# Reading a nanobody interface through its substitutions

The target is a DUF2924 domain-containing protein from Alphaproteobacteria.

Target sequence: MTELRTIEIDFDVHKRIELARQSFAETPNTVLRRLLQIEGQAHATQVTPSGSRPWASKGVTLPHGTELRMEYNGRVHTGIIQNGAWMVEGDRYTSPSAAAGGVALTKDDKRTNLDGWKYWHIRRPEEAKWIAISSLRR

Starting nanobody, numbered sequentially: QLQLVESGGGLVQAGGSMRLSCAASRNIRDYTMGWHRQAPGKQRELVAKIIFGVRLYADSVKGRFTISRDNTKNTVYLQMNSLKVEDTAVYYCAAKSLRDDDDYWGQGTQVTVSS

Co-folded model of the target and the binder:
Amino acid sequence: MTELRTIEIDFDVHKRIELARQSFAETPNTVLRRLLQIEGQAHATQVTPSGSRPWASKGVTLPHGTELRMEYNGRVHTGIIQNGAWMVEGDRYTSPSAAAGGVALTKDDKRTNLDGWKYWHIRRPEEAKWIAISSLRR
Amino acid sequence: QLQLVESGGGLVQAGGSMRLSCAASRNIRDYTMGWHRQAPGKQRELVAKIIFGVRLYADSVKGRFTISRDNTKNTVYLQMNSLKVEDTAVYYCAAKSLRDDDDYWGQGTQVTVSS
């Protein structure tokens, strides 16, 4: 159970792992287990992430655990507010537009910039229905 | 259609522990999985839920209950420690789709905590 494996990764994969790192003491294996949602004990010392902070911007507050969904070009993208960040499809973002631009693809599979306030729907932990995030800006 | 089957309930003494399991008939990756409970004469209440790796708990069970999931087995667990008589209820597994508004519920399993 303690044997490690080696894989070759390119710079873009390495960059994603390093951006998801929460401390210098955290090993790449611990980061990958978190990103791949593999629960249980890591093989190296880990710094347990603490905090359940909401995300807040432009008068809108989304609690930790708020579910995120948007549809663009027939694709549905899902995520969650985790400790103040937009966690969508394995990546961390700081704003609705950054998250939208990080996952949205045109019909030609090219990245595009979107106004995330126009596209995202949210469902807070105690709420049953999806609502447009734009409806909260009043 | 998603089917949910709870197991692991029963009688336990106060201060004891119990683990509930919820087996799903299909992949649960795109669902928020949760446990609710309903005591006699009370409304059903959320106990715990898990969304990807984020776990949320009712204040009444924080520090005593732990929700977890194993996507390879399509199973969700509720580990209940330091049980109190007021934890006596029927416990329901629920799945809420992240992609639409569909909800699914199990039939429930009785947990009885005796003093």

All structures and binding changes here come from a computational model's assessment of predicted interfaces, and none is measured.

## Round 1

In the binder's CDR3 loop, Lys96 lies near the like-charged target Arg123, and Leu98 rests against target Glu67. Would p.Lys96Trp with p.Leu98Tyr hurt how this binder sticks?

Yes, the pair is predicted to hurt badly. The model cannot place the variant reliably. Two bulky rings may cost more than removing the repulsion gains.

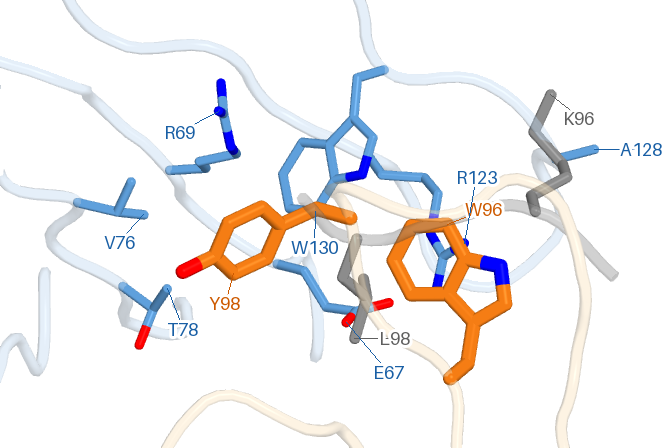
Substitutions p.Lys96Trp and p.Leu98Tyr, with old side chains gray, new ones orange, and target residues, including Glu67 and Arg123, blue. Each close-up shows one of several predicted models, with close polar atoms joined by dashes; a bond that most other predictions lack is treated as absent in the text.

## Round 2

Binder Leu56, in CDR2, nestles against target Gly65 and Pro125. Might the p.Leu56Phe variant bind more poorly?

Yes, much poorer binding is expected. No dependable pose emerges, but the spot may be too tight for a rigid ring.

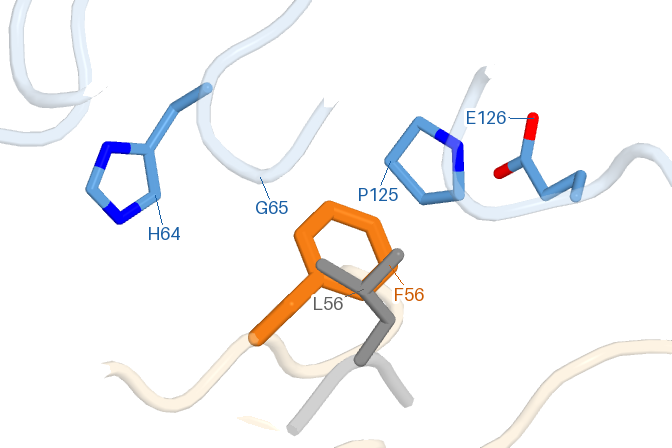
Substitution p.Leu56Phe with target His64, Gly65, Pro125 and Glu126.

## Round 3

Binder Lys49, in CDR2, touches target Pro125 and hydrogen-bonds to its backbone, while binder Leu56 meets target Gly65 and Pro125. Would binding be better or worse after p.Lys49Tyr with p.Leu56Tyr?

Far worse, by prediction. The new contacts are uncertain; a lost hydrogen bond or aromatic crowding could be responsible.

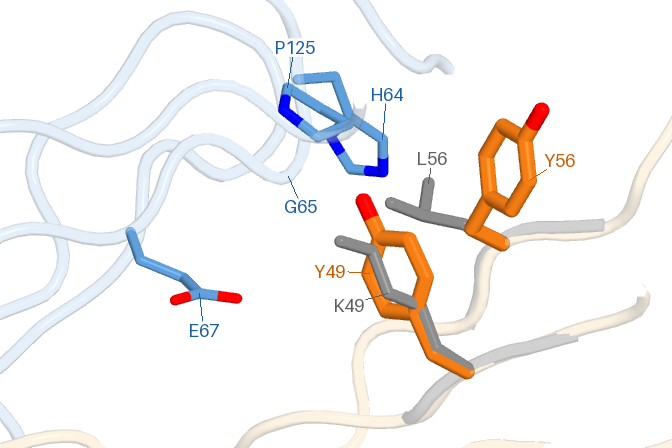
Substitutions p.Lys49Tyr and p.Leu56Tyr, overlaid on the parent's pose, with target Gly65, Glu67 and Pro125.

## Round 4

In CDR2, binder Ile51 contacts target Glu67 and Ile80, whereas binder Gly53 has no consistent partner. Does the variant with p.Ile51Glu and p.Gly53Glu bind more tightly than the parent, the best design so far?

No; predicted binding is far weaker. Its placement is unresolved, though added acids plausibly repel target Glu67 and suit nonpolar target Ile80 poorly.

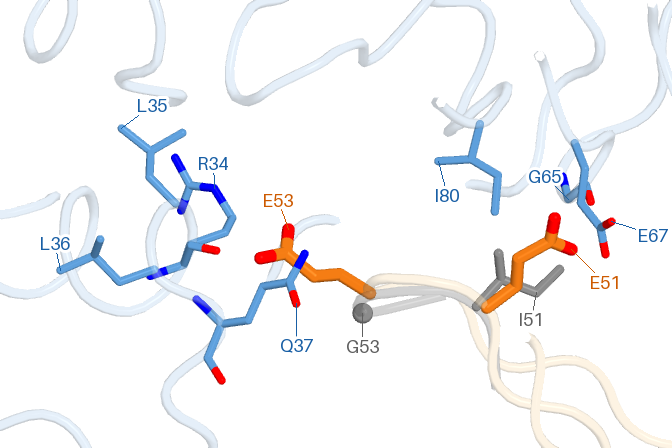
Substitutions p.Ile51Glu and p.Gly53Glu, overlaid on the parent's pose, with target Gly65, Glu67 and Ile80.

## Round 5

Binder Leu56 lies against target Gly65 and Pro125, and binder Asp101, in CDR3, grazes target Trp130. Does p.Leu56Phe with p.Asp101Glu improve binding, or is it a liability?

It's a large predicted liability, leaving no trustworthy pose. The phenylalanine is damaging alone, so this says little about the glutamate.

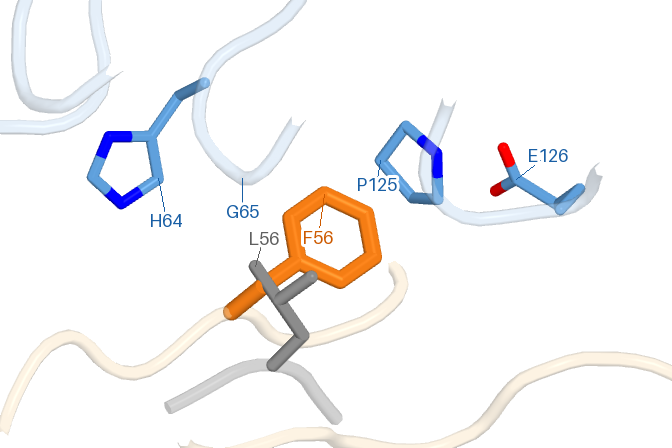
Substitution p.Leu56Phe beside target His64, Gly65, Pro125 and Glu126.

## Round 6

Binder Ser97, in CDR3, hydrogen-bonds through its backbone to target Arg123. How would you describe the impact of p.Ser97Asp?

Strongly negative, the model predicts, with no settled arrangement. An acid near arginine sounds attractive, but the existing bond uses the backbone, whose shape aspartate may disturb.

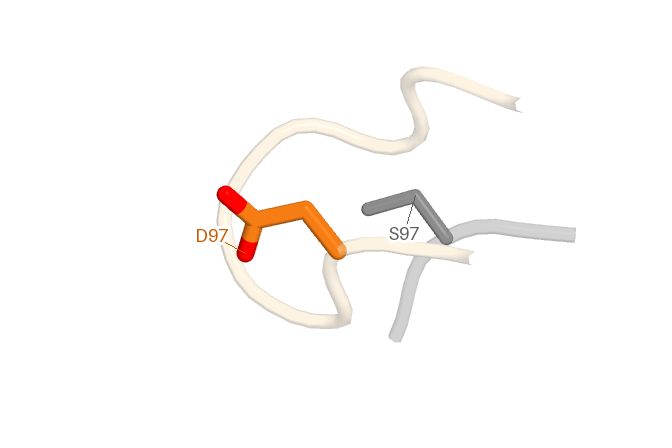
Substitution p.Ser97Asp, with no target residue near enough to draw.

## Round 7

In CDR3, binder Arg99 leans on target Val76 and makes a backbone hydrogen bond to target Arg69; binder Asp101 brushes target Trp130. Would p.Arg99Ile with p.Asp101Trp hurt binding?

Yes, it's predicted to hurt greatly. The resulting contacts are unclear. Trading two charged residues for hydrophobic ones may reshape the loop.

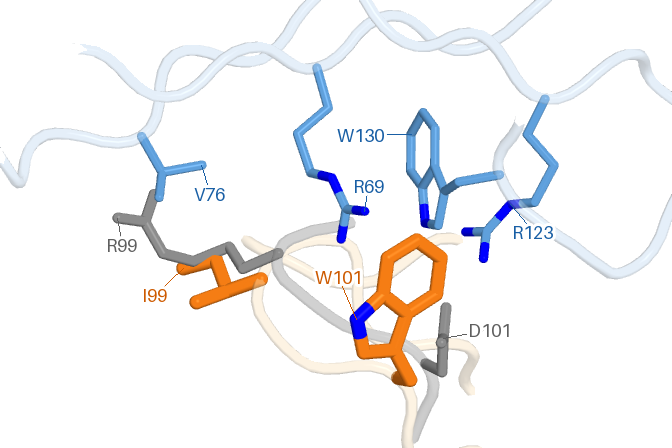
Substitutions p.Arg99Ile and p.Asp101Trp, overlaid on the parent's pose, with target Arg69, Val76 and Trp130.

## Round 8

The parent still has Ser97, its backbone bonded to target Arg123. Might the p.Ser97Arg variant bind more poorly?

Yes, far poorer binding is expected, and the model finds no convincing fit. Charge repulsion is possible, but since aspartate also fares badly, limited room is the simpler inference.

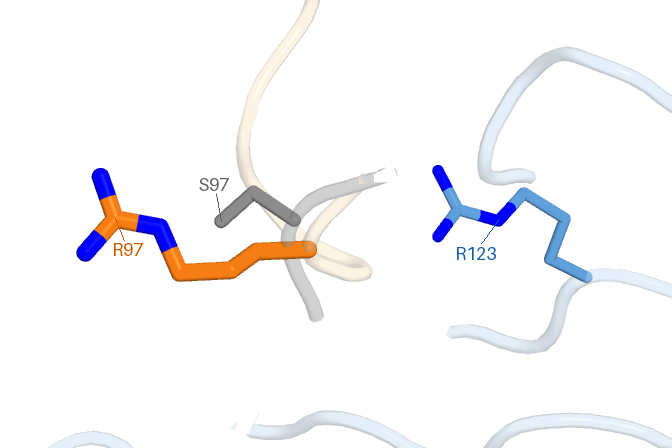
Substitution p.Ser97Arg, overlaid on the parent's pose, with target Arg123.

## Round 9

Binder Thr32, in CDR1, hydrogen-bonds to target Glu67. Would the nanobody bind better or worse after p.Thr32Ser?

Better, according to the prediction, and this variant becomes the parent. Serine keeps the bond as the pose shifts: binder Leu98 gains contact with target Trp130, while binder Arg99 loses its backbone bond to target Arg69. Dropping a methyl group while retaining the hydroxyl may let the binder settle more comfortably.

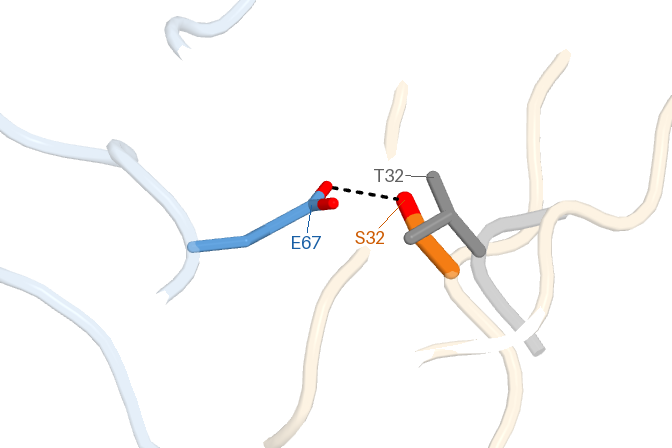
Substitution p.Thr32Ser with target Glu67.

## Round 10

Binder Ser32 bonds to target Glu67, and binder Ile51 touches target Glu67 and Ile80. Does the variant with p.Ser32Ala and p.Ile51Asn bind more tightly than the parent?

No; computed binding is much weaker, without a reliable pose. Losing the hydroxyl, making a nonpolar contact polar, or both could explain it.

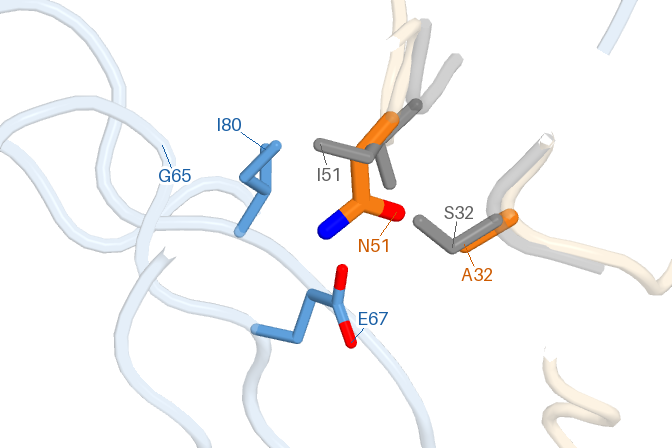
Substitutions p.Ser32Ala and p.Ile51Asn, overlaid on the parent's pose, with target Gly65, Glu67 and Ile80.

## Round 11

Binder Arg99 still rests on target Val76. Does p.Arg99Trp improve binding, or is it a liability?

It's a severe liability in the model, which leaves the geometry uncertain. Tryptophan might seem a good partner for valine, but this position may need arginine's flexibility or charge, both also missing from the earlier isoleucine.

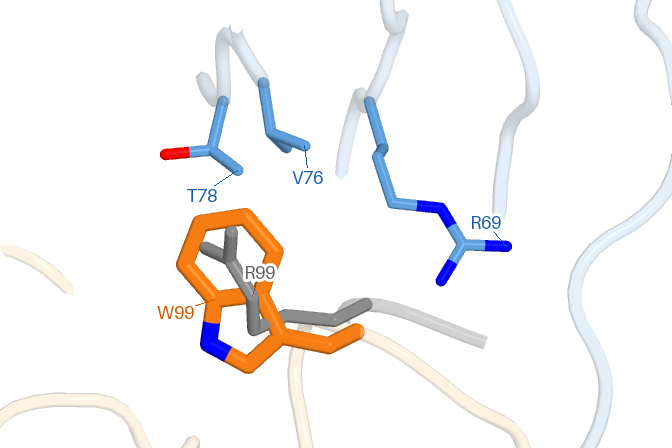
Substitution p.Arg99Trp with target Arg69, Val76 and Thr78.

## Round 12

Binder Arg55, in CDR2, makes no lasting contact with the target. How would you describe the impact of p.Arg55Glu?

Negligible, most likely: predicted binding is similar, and the parent keeps Arg55. Glutamate finds no regular partner either, which may explain the tolerance. The pose does shift, restoring binder Arg99's backbone bond to target Arg69. Meanwhile, binder Leu98 leaves target Trp130, and binder Asp101 loses the salt bridge it makes to target Arg69 in the parent.

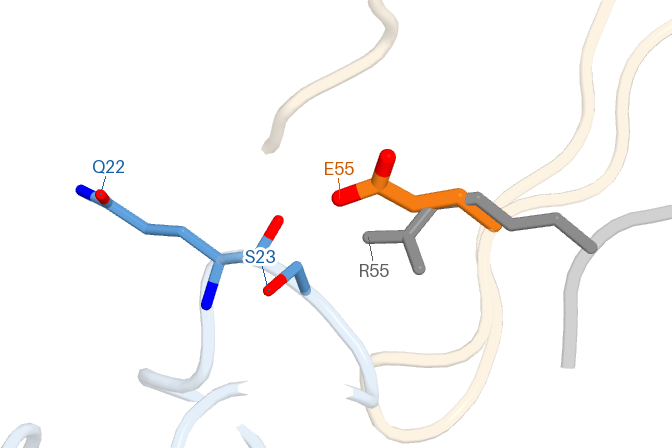
Substitution p.Arg55Glu with target Gln22 and Ser23.

## Round 13

Binder Ile51 sits against target Glu67 and Ile80, and binder Asp100, in CDR3, bonds through its backbone to target Arg69. Would p.Ile51Val with p.Asp100Gly hurt how this binder sticks?

No, the pair is predicted to help greatly, and both are carried forward. Valine keeps the same partners, while glycine's backbone bonds to target Arg69 and Trp130. In the shifted pose, binder Leu98 gives up contact with target Thr78 and Trp130. A trimmer hydrophobe and a more pliable loop may each contribute, but neither is tested alone.

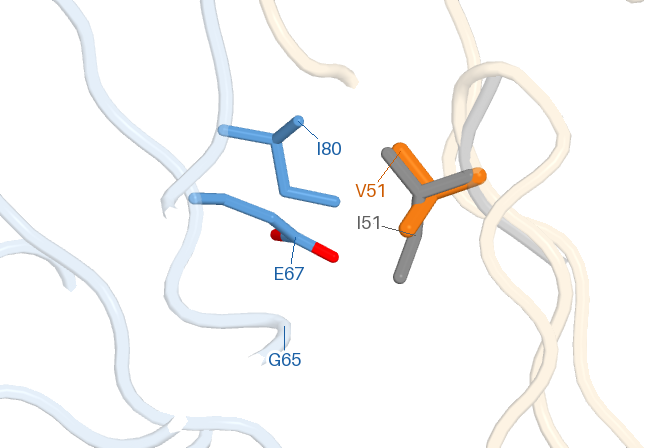
Substitution p.Ile51Val with target Gly65, Glu67 and Ile80.

## Round 14

Binder Ser32 hydrogen-bonds to target Glu67, and binder Asp101 forms a salt bridge with target Arg69. Might the variant with p.Ser32Gly and p.Asp101Ser bind more poorly?

Yes, much poorer binding is expected. Its pose is doubtful, but each substitution removes a group used in a polar contact, and either loss may matter.

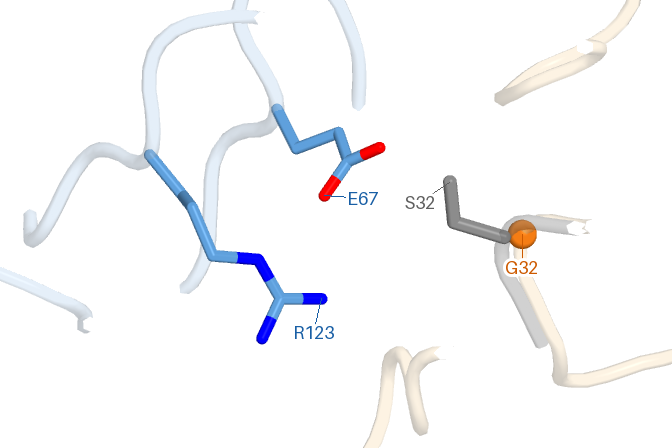
Substitution p.Ser32Gly, overlaid on the parent's pose, with target Glu67 and Arg123.

## Round 15

Binder Phe52, in CDR2, lies across the target strand at Thr78, Gly79 and Ile80; binder Asp103, in CDR3, just reaches target Ala128. Would binding be better or worse after p.Phe52Tyr with p.Asp103Ser?

Far worse, as modelled. The binder shifts, its Tyr52 hydrogen-bonds to target Thr78 in place of the broad packing, and its Ser103 has no stable partner. The bond may be poor compensation for that packing, although the serine could share the blame.

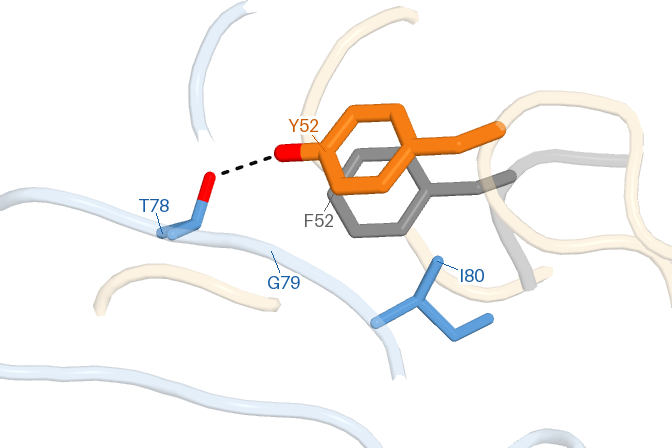
Substitution p.Phe52Tyr with target Thr78, Gly79 and Ile80.

## Round 16

Binder Lys49 now forms a salt bridge with target Glu67 besides bonding to the backbone of target Pro125; binder Asp101 pairs with target Arg69. Does the variant with p.Lys49Tyr and p.Asp101Glu bind more tightly than the parent?

No; predicted binding is far weaker, with no clear docking position. Tyrosine cannot replace lysine's charge, and glutamate's extra length may fit poorly, but their effects cannot be separated.

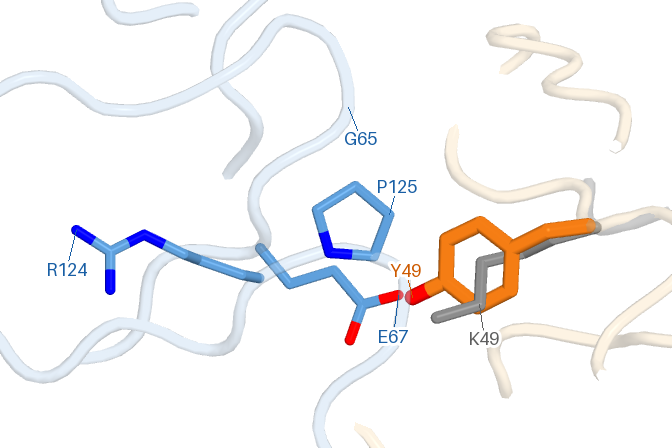
Substitution p.Lys49Tyr, overlaid on the parent's pose, with target Glu67, Arg124 and Pro125.

## What this target wants

The best design of the series comes from round 13. It carries p.Thr32Ser, p.Ile51Val and p.Asp100Gly, and is predicted to bind far better than the start, with a confidently modelled interface.

Final sequence: QLQLVESGGGLVQAGGSMRLSCAASRNIRDYSMGWHRQAPGKQRELVAKIVFGVRLYADSVKGRFTISRDNTKNTVYLQMNSLKVEDTAVYYCAAKSLRGDDDYWGQGTQVTVSS

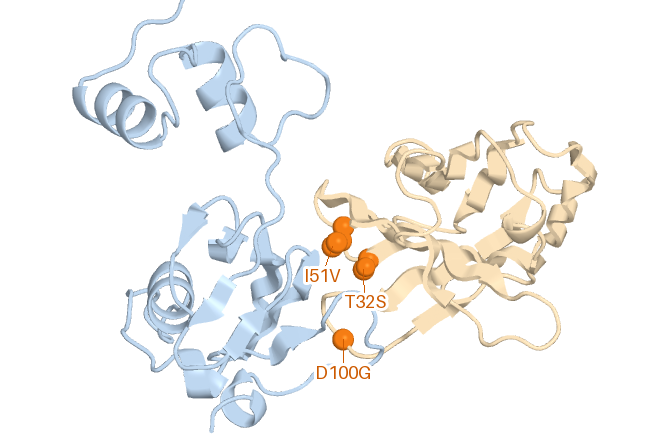
The final complex, with the target pale blue, the binder pale orange, and side chains that differ from the start as orange spheres.

Around target Glu67, the predictions favor a small hydroxyl at binder position 32 and lysine at 49, with binder Leu98 alongside. CDR2 supplies a nonpolar surface: binder Val51, Phe52 and Val54 gather around target Ile80, while binder Leu56 meets target Gly65 and Pro125.

In CDR3, they favor serine at 97 and, together with binder Val51, glycine at 100; the backbones of these small loop residues engage target Arg123, Arg69 and Trp130. Binder Arg99 touches target Val76 and bonds to its backbone. Binder Asp101 pairs with target Arg69, although one variant loses that bridge at no evident net cost.

The predictions argue against aromatic rings at binder positions 56 and 99, and against larger, charged residues at 97. Tyrosine at 49 or 52, polar residues at 51 and loss of the hydroxyl at 32 also look best avoided, though that evidence comes only from paired substitutions.